# A nanobody against BolA-like protein 1

The surface that this nanobody covered on BolA-like protein 1 from Rhabditida was mostly helical, with a little loop at its margins and a mixture of nonpolar, polar and charged side chains. All structures and outcomes below were predicted by a structural model, and none was verified by measurement.

Target sequence: MNTSKEGSVARAIHEKLHSFFSPIHLEVVCESYMHNVPKGSEKHFRVQIVSEKFEGCSVIQRHRLVNSCLADELSGHVHALRIDAIPPSKWMGQKTPESPHCRGGGGL

Starting nanobody (VHH, 115 residues): EVQLVESGGGLVQAGESLRLSCAASGSLSDDNVMGWYRQPPGKQREGVAAIDGDDIIIYAESVKGRFAISKANAKNTVYLQMNSLRPEDTAVYYCKVYDKNKSYWGQGTQVTVSS

Residues were numbered sequentially along each chain, not by an antibody scheme. Each mutant was made from the best design so far and compared with it.

## CDR3 and CDR2 along the target helix

K96H changed a CDR3 lysine that had hydrogen-bonded to the backbone of target S68. The mutant was predicted to bind far more tightly than the starting design, and it became the best design so far.

H96 hydrogen-bonded to target S68 and rested against both S68 and A71, while binder Y98 lost contact with A71. Binder Y37, in the framework, gained hydrogen bonds to target S68 and to the backbone of S68 and C69. A compact ring probably suited this helix better than a long, charged lysine, and may have let the framework settle closer.

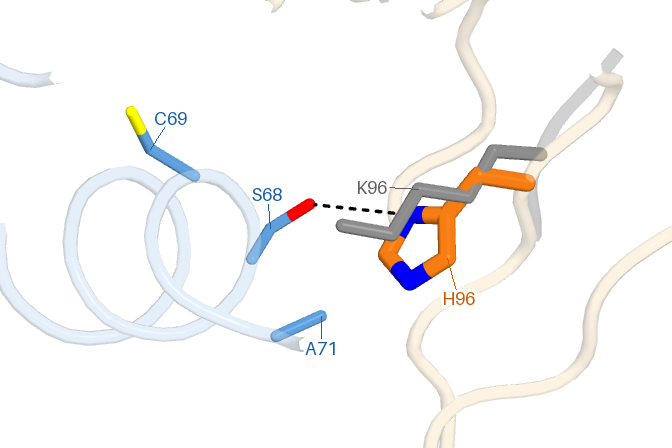
K96H beside target S68, C69 and A71, with the old side chain in gray, the new one in orange and target residues in blue. Only one of the repeated predictions is pictured each time, with dashes for its possible hydrogen bonds; the discussion ignores those that don't recur across predictions.

D52L replaced a CDR2 aspartate that had hydrogen-bonded to target Q61. Against the best design so far, the computed effect on binding was positive, and the mutation was carried forward. L52 lay against target Q61 and L65, although binder D54 lost its own hydrogen bond to Q61. Covering the nonpolar L65 with leucine was probably worth more than the polar contacts given up.

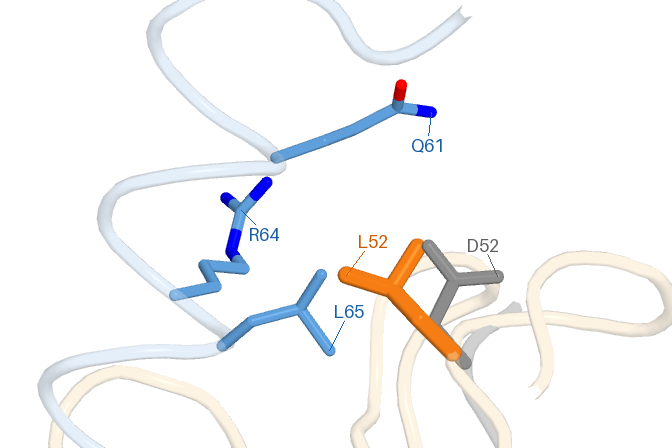
D52L with target Q61, R64 and L65.

## CDR1 and the start of CDR2

D31E lengthened a CDR1 acid that had leaned on target R64 and formed a salt bridge with it. My reading of the prediction was that binding stayed about the same, and D31 remained. E31 made the same contacts, so the extra reach apparently added nothing.

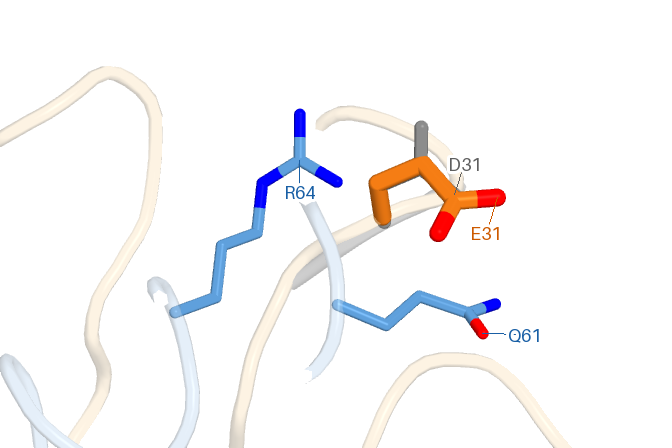
D31E with target Q61 and R64.

A50W put tryptophan in place of a CDR2 alanine that had touched target F20. Predicted binding after this mutation was greatly reduced, and A50 was kept. W50 reached target F20, S68 and C69, and new contacts appeared elsewhere. However, binder Y37 lost a hydrogen bond to target S68 and its packing against C69, and binder R45 lost a backbone hydrogen bond to target K16. The bulky ring probably forced the interface into a poorer fit despite the added contacts.

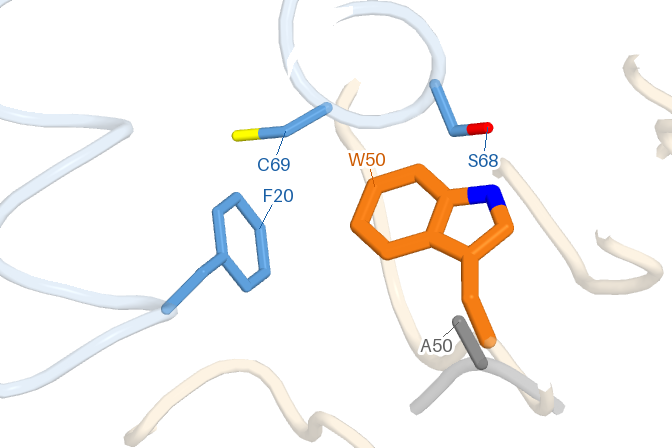
A50W with target F20, S68 and C69.

## CDR3 and the CDR2 backbone

H96K restored the original CDR3 lysine, removing the histidine that had hydrogen-bonded to target S68 and touched S68 and A71. On evaluation, this mutant was predicted to bind far more weakly than the best design so far, so H96 stayed. K96 made only its old bond to the S68 backbone, and binder Y37 lost its hydrogen bonds to target S68 and C69. This mirror image of K96H supported the idea that histidine helped partly through Y37.

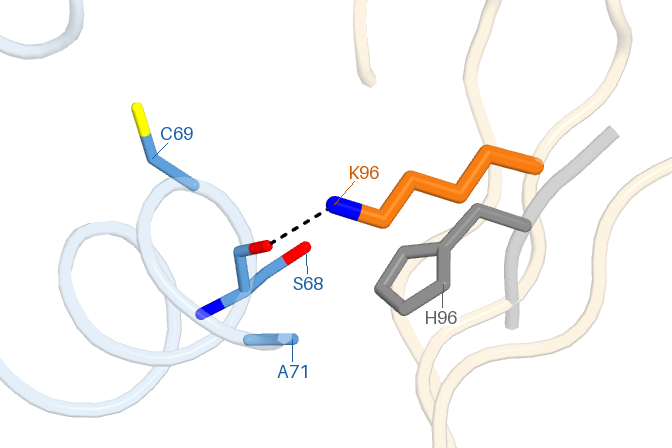
H96K with target S68, C69 and A71.

Y59V changed a CDR2 tyrosine whose backbone had hydrogen-bonded to target K53. The mutant was predicted to be on par with the best design so far and was not adopted. V59 kept the bond, which needed only main-chain atoms, so the ring seemed to contribute little to binding.

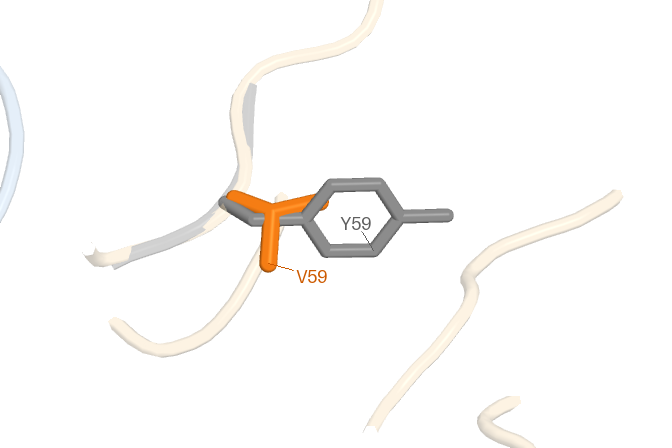
Y59V, with no target residue close enough to be drawn.

Y98F removed the hydroxyl from a CDR3 tyrosine lying across target R64, N67 and S68. The computed effect on binding was flat, and Y98 was retained. F98 covered the same residues, while binder E61 gained a salt bridge to target K53 and binder H96 lost contact with target A71. The ring appeared sufficient for this contact without its hydroxyl.

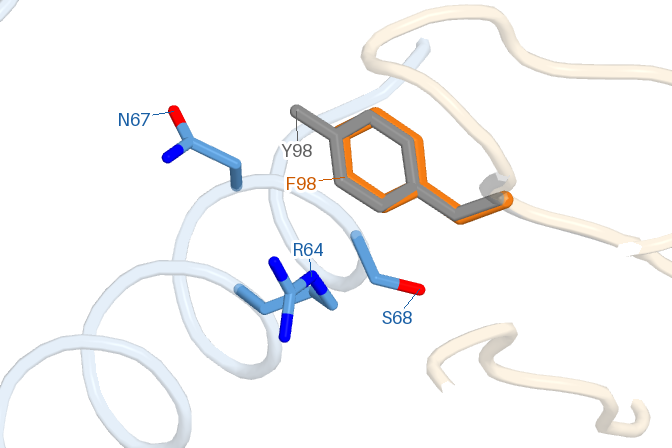
Y98F with target R64, N67 and S68.

## CDR2 from target F20 to Q61

I58H replaced a CDR2 isoleucine nestled among target F20, F21, K53 and L65. I took the prediction to mean weaker binding, and I58 stayed. H58 touched the same residues and added a hydrogen bond to the backbone of K53. That bond probably did not repay the cost of placing a polar ring in a largely hydrophobic patch.

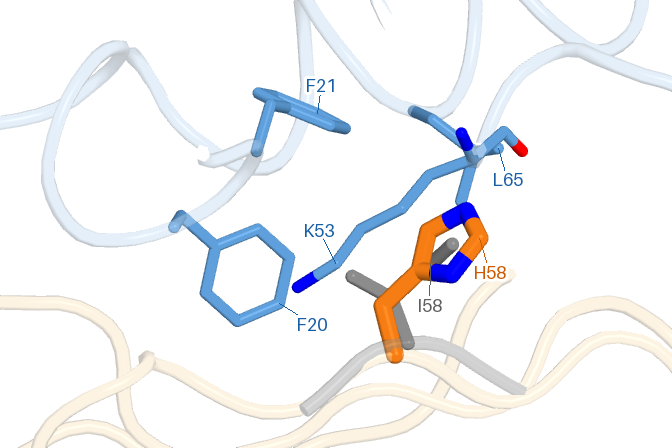
I58H with target F20, F21, K53 and L65.

I56T put a smaller, more polar residue in place of a CDR2 isoleucine that had rested on C57, in a target loop. Modelled binding after the mutation was improved, and this mutant became the best design so far.

T56 only grazed C57, but contacts shifted elsewhere. Binder D54 regained its hydrogen bond to target Q61, and binder Q44 gained one to the backbone of target A12. Binder Y37 traded a hydrogen bond to target S68 for packing against it, binder V33 lost contact with S68, and binder D31 lost its salt bridge to target R64. The smaller side chain may have let the nanobody reseat, though these mixed changes did not clearly explain the gain.

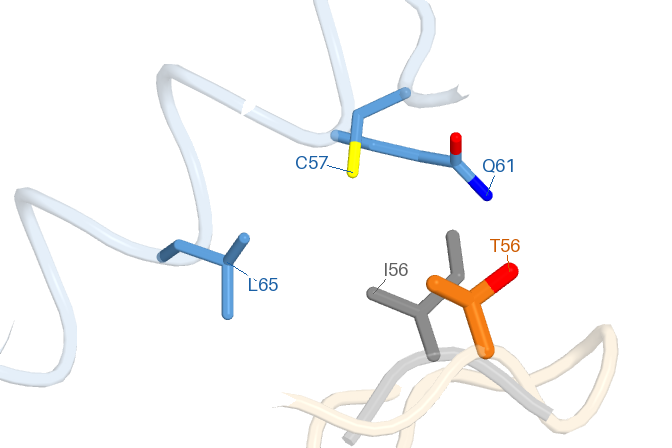
I56T with target C57, Q61 and L65.

I58D introduced an acid where the CDR2 isoleucine now touched target F20, K53 and L65. When evaluated, the mutant was predicted to bind far more weakly than the best design so far, and it was dropped. The model could not place it reliably on the target, so no new contacts could be read. As with histidine, polarity probably suited this patch poorly, and burying a charge would cost more still, even with K53 nearby.

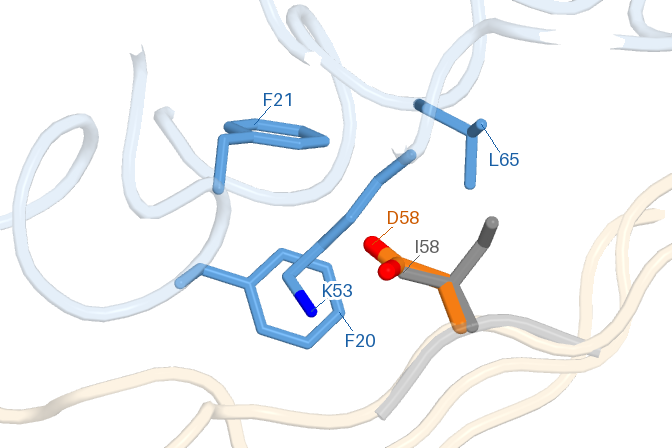
I58D laid onto the earlier design's pose, with target F20, F21, K53 and L65.

D54N neutralized a CDR2 aspartate that had hydrogen-bonded to target Q61. Predicted affinity was level with the best design so far, and D54 remained. N54 kept the bond, suggesting that this contact did not need a negative charge.

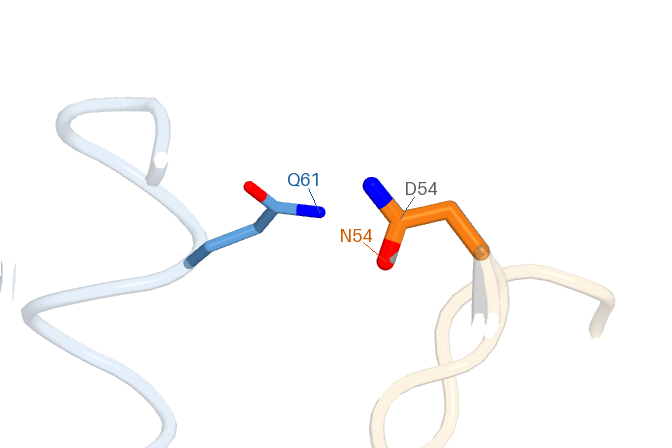
D54N with target Q61.

L52E placed glutamate where the CDR2 leucine had covered target Q61 and L65. The computed outcome was strongly negative for binding, and L52 was kept. No dependable bound arrangement emerged for this mutant. Both aspartate and glutamate had now fared worse than leucine here, which suggested that an acid was unwelcome next to target L65.

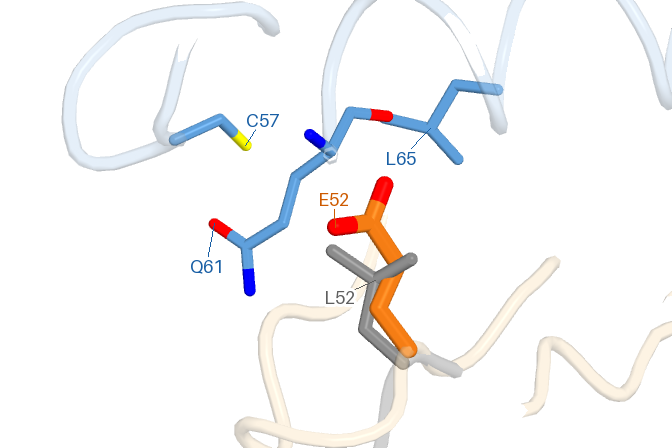
L52E laid onto the earlier design's pose, with target C57, Q61 and L65.

## Beside target K53 and R64

Y59R put a positive charge at the CDR2 position whose backbone bonded to target K53. My estimate from the model was that binding was essentially unchanged, and Y59 stayed. R59 preserved the backbone bond. Tyrosine, valine and arginine had all behaved alike, probably because the side chain played little part in the interface.

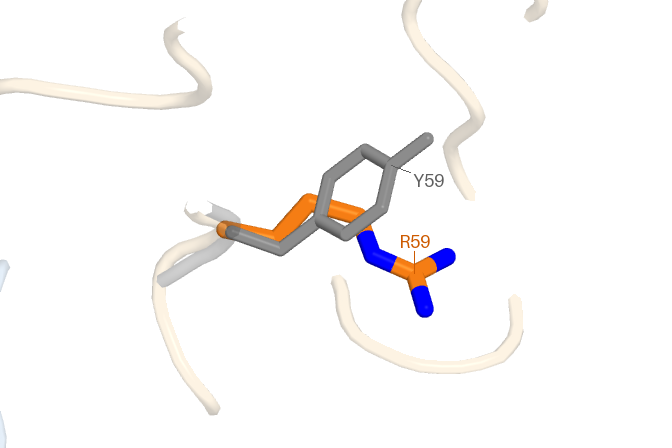
Y59R, with no target residue near enough to be shown.

D31G removed the CDR1 side chain that still touched target R64, though no longer through a salt bridge. Expected binding after the mutation was about the same, and it was not carried forward. G31 hydrogen-bonded to R64 through its backbone, while binder V33 lost contact with R64. These changes may have offset each other, or position 31 may simply have mattered little.

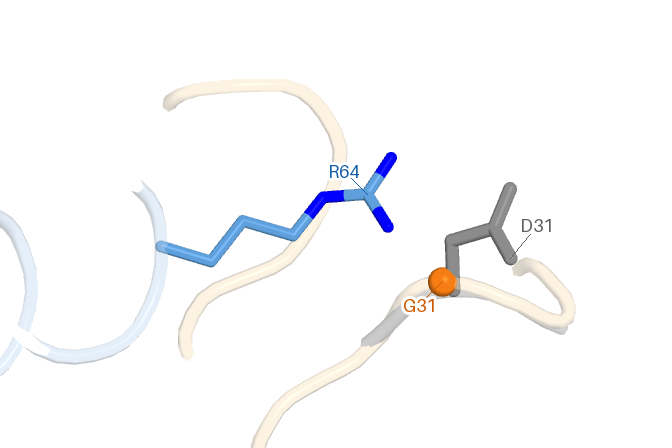
D31G with target R64.

## CDR2 over target L65 and Q61

I58L exchanged the CDR2 isoleucine against target F20, K53 and L65 for its isomer. Once evaluated, this mutant was predicted to bind about as strongly as the best design so far, which kept I58. L58 held those contacts and also reached target F21. Alongside histidine and aspartate, this suggested that hydrophobic character mattered more here than exact branching.

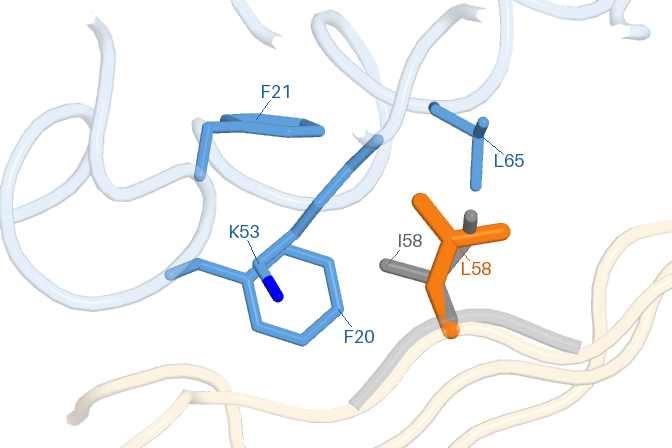
I58L with target F20, F21, K53 and L65.

D54S shortened the CDR2 residue that had hydrogen-bonded to target Q61. The mutant was predicted to bind more loosely than the best design so far and was set aside. S54 made no consistent contact with the target. Serine can form hydrogen bonds, but it was probably too short to reach Q61 as aspartate and asparagine had.

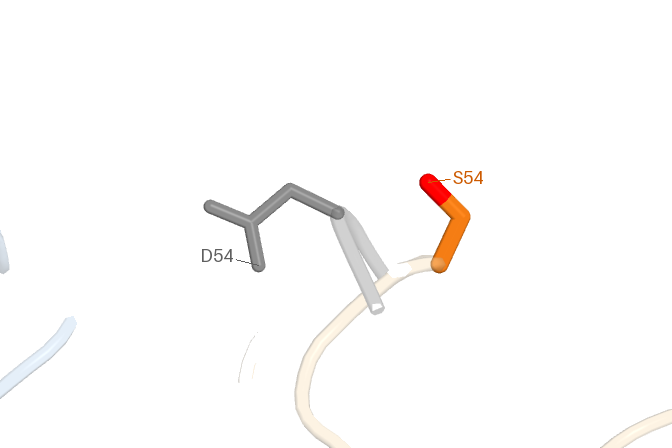
D54S, with the old binder laid onto the new pose and no target residue close enough to be drawn.

D54H replaced the same aspartate, the partner of target Q61, with a ring. The computed effect on binding was negative, and D54 was retained. H54 found no lasting partner on the target, and binder Y98 gained packing against target S68 as binder Y37 lost it. Histidine probably could not present its polar atoms in the geometry that aspartate and asparagine shared.

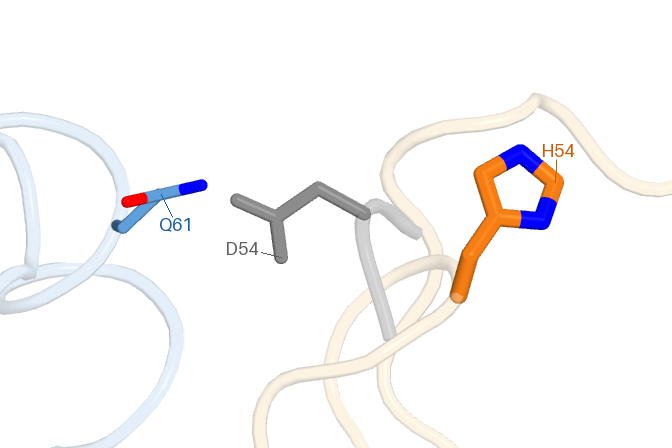
D54H with target Q61.

## The whole interface

The best design overall was D52L/I56T/K96H. It was predicted to bind far better than the starting nanobody, and its interface was modelled with confidence.

Final sequence: EVQLVESGGGLVQAGESLRLSCAASGSLSDDNVMGWYRQPPGKQREGVAAILGDDTIIYAESVKGRFAISKANAKNTVYLQMNSLRPEDTAVYYCHVYDKNKSYWGQGTQVTVSS

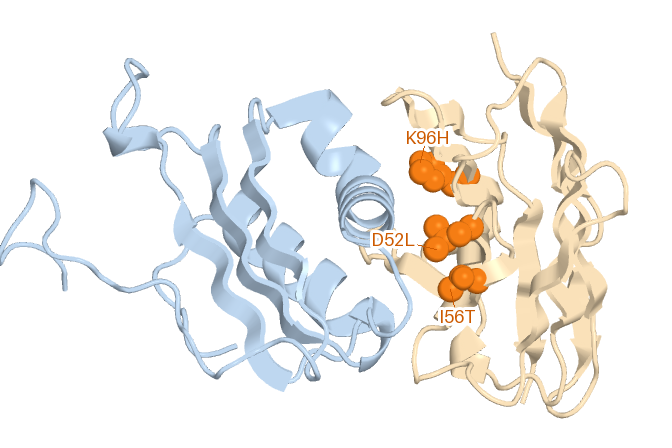
The whole final complex, with the target in pale blue, the binder in pale orange and the side chains of D52L/I56T/K96H as orange spheres.

The predictions favored hydrophobic CDR2 side chains over target F20 and L65: leucine at binder position 52, isoleucine or leucine at 58, and a small alanine rather than tryptophan at 50. They preferred aspartate or asparagine at 54 to hydrogen-bond with target Q61, and threonine over isoleucine at 56, for less clear reasons. At target S68 and A71 they strongly favored binder H96, accompanied by hydrogen bonds from binder Y37 to the helix backbone.

Binder positions 31 and 59 tolerated every replacement tried, and tyrosine and phenylalanine served equally at 98. The framework also made contacts, including binder Q44 with target E15, binder R45 with target D72 and binder E61 with target K53, but no mutation tested them. The predictions argued against acids at binder position 52, polar or charged residues at 58, a bulky ring at 50, lysine at 96, and side chains at 54 that could not bond to target Q61.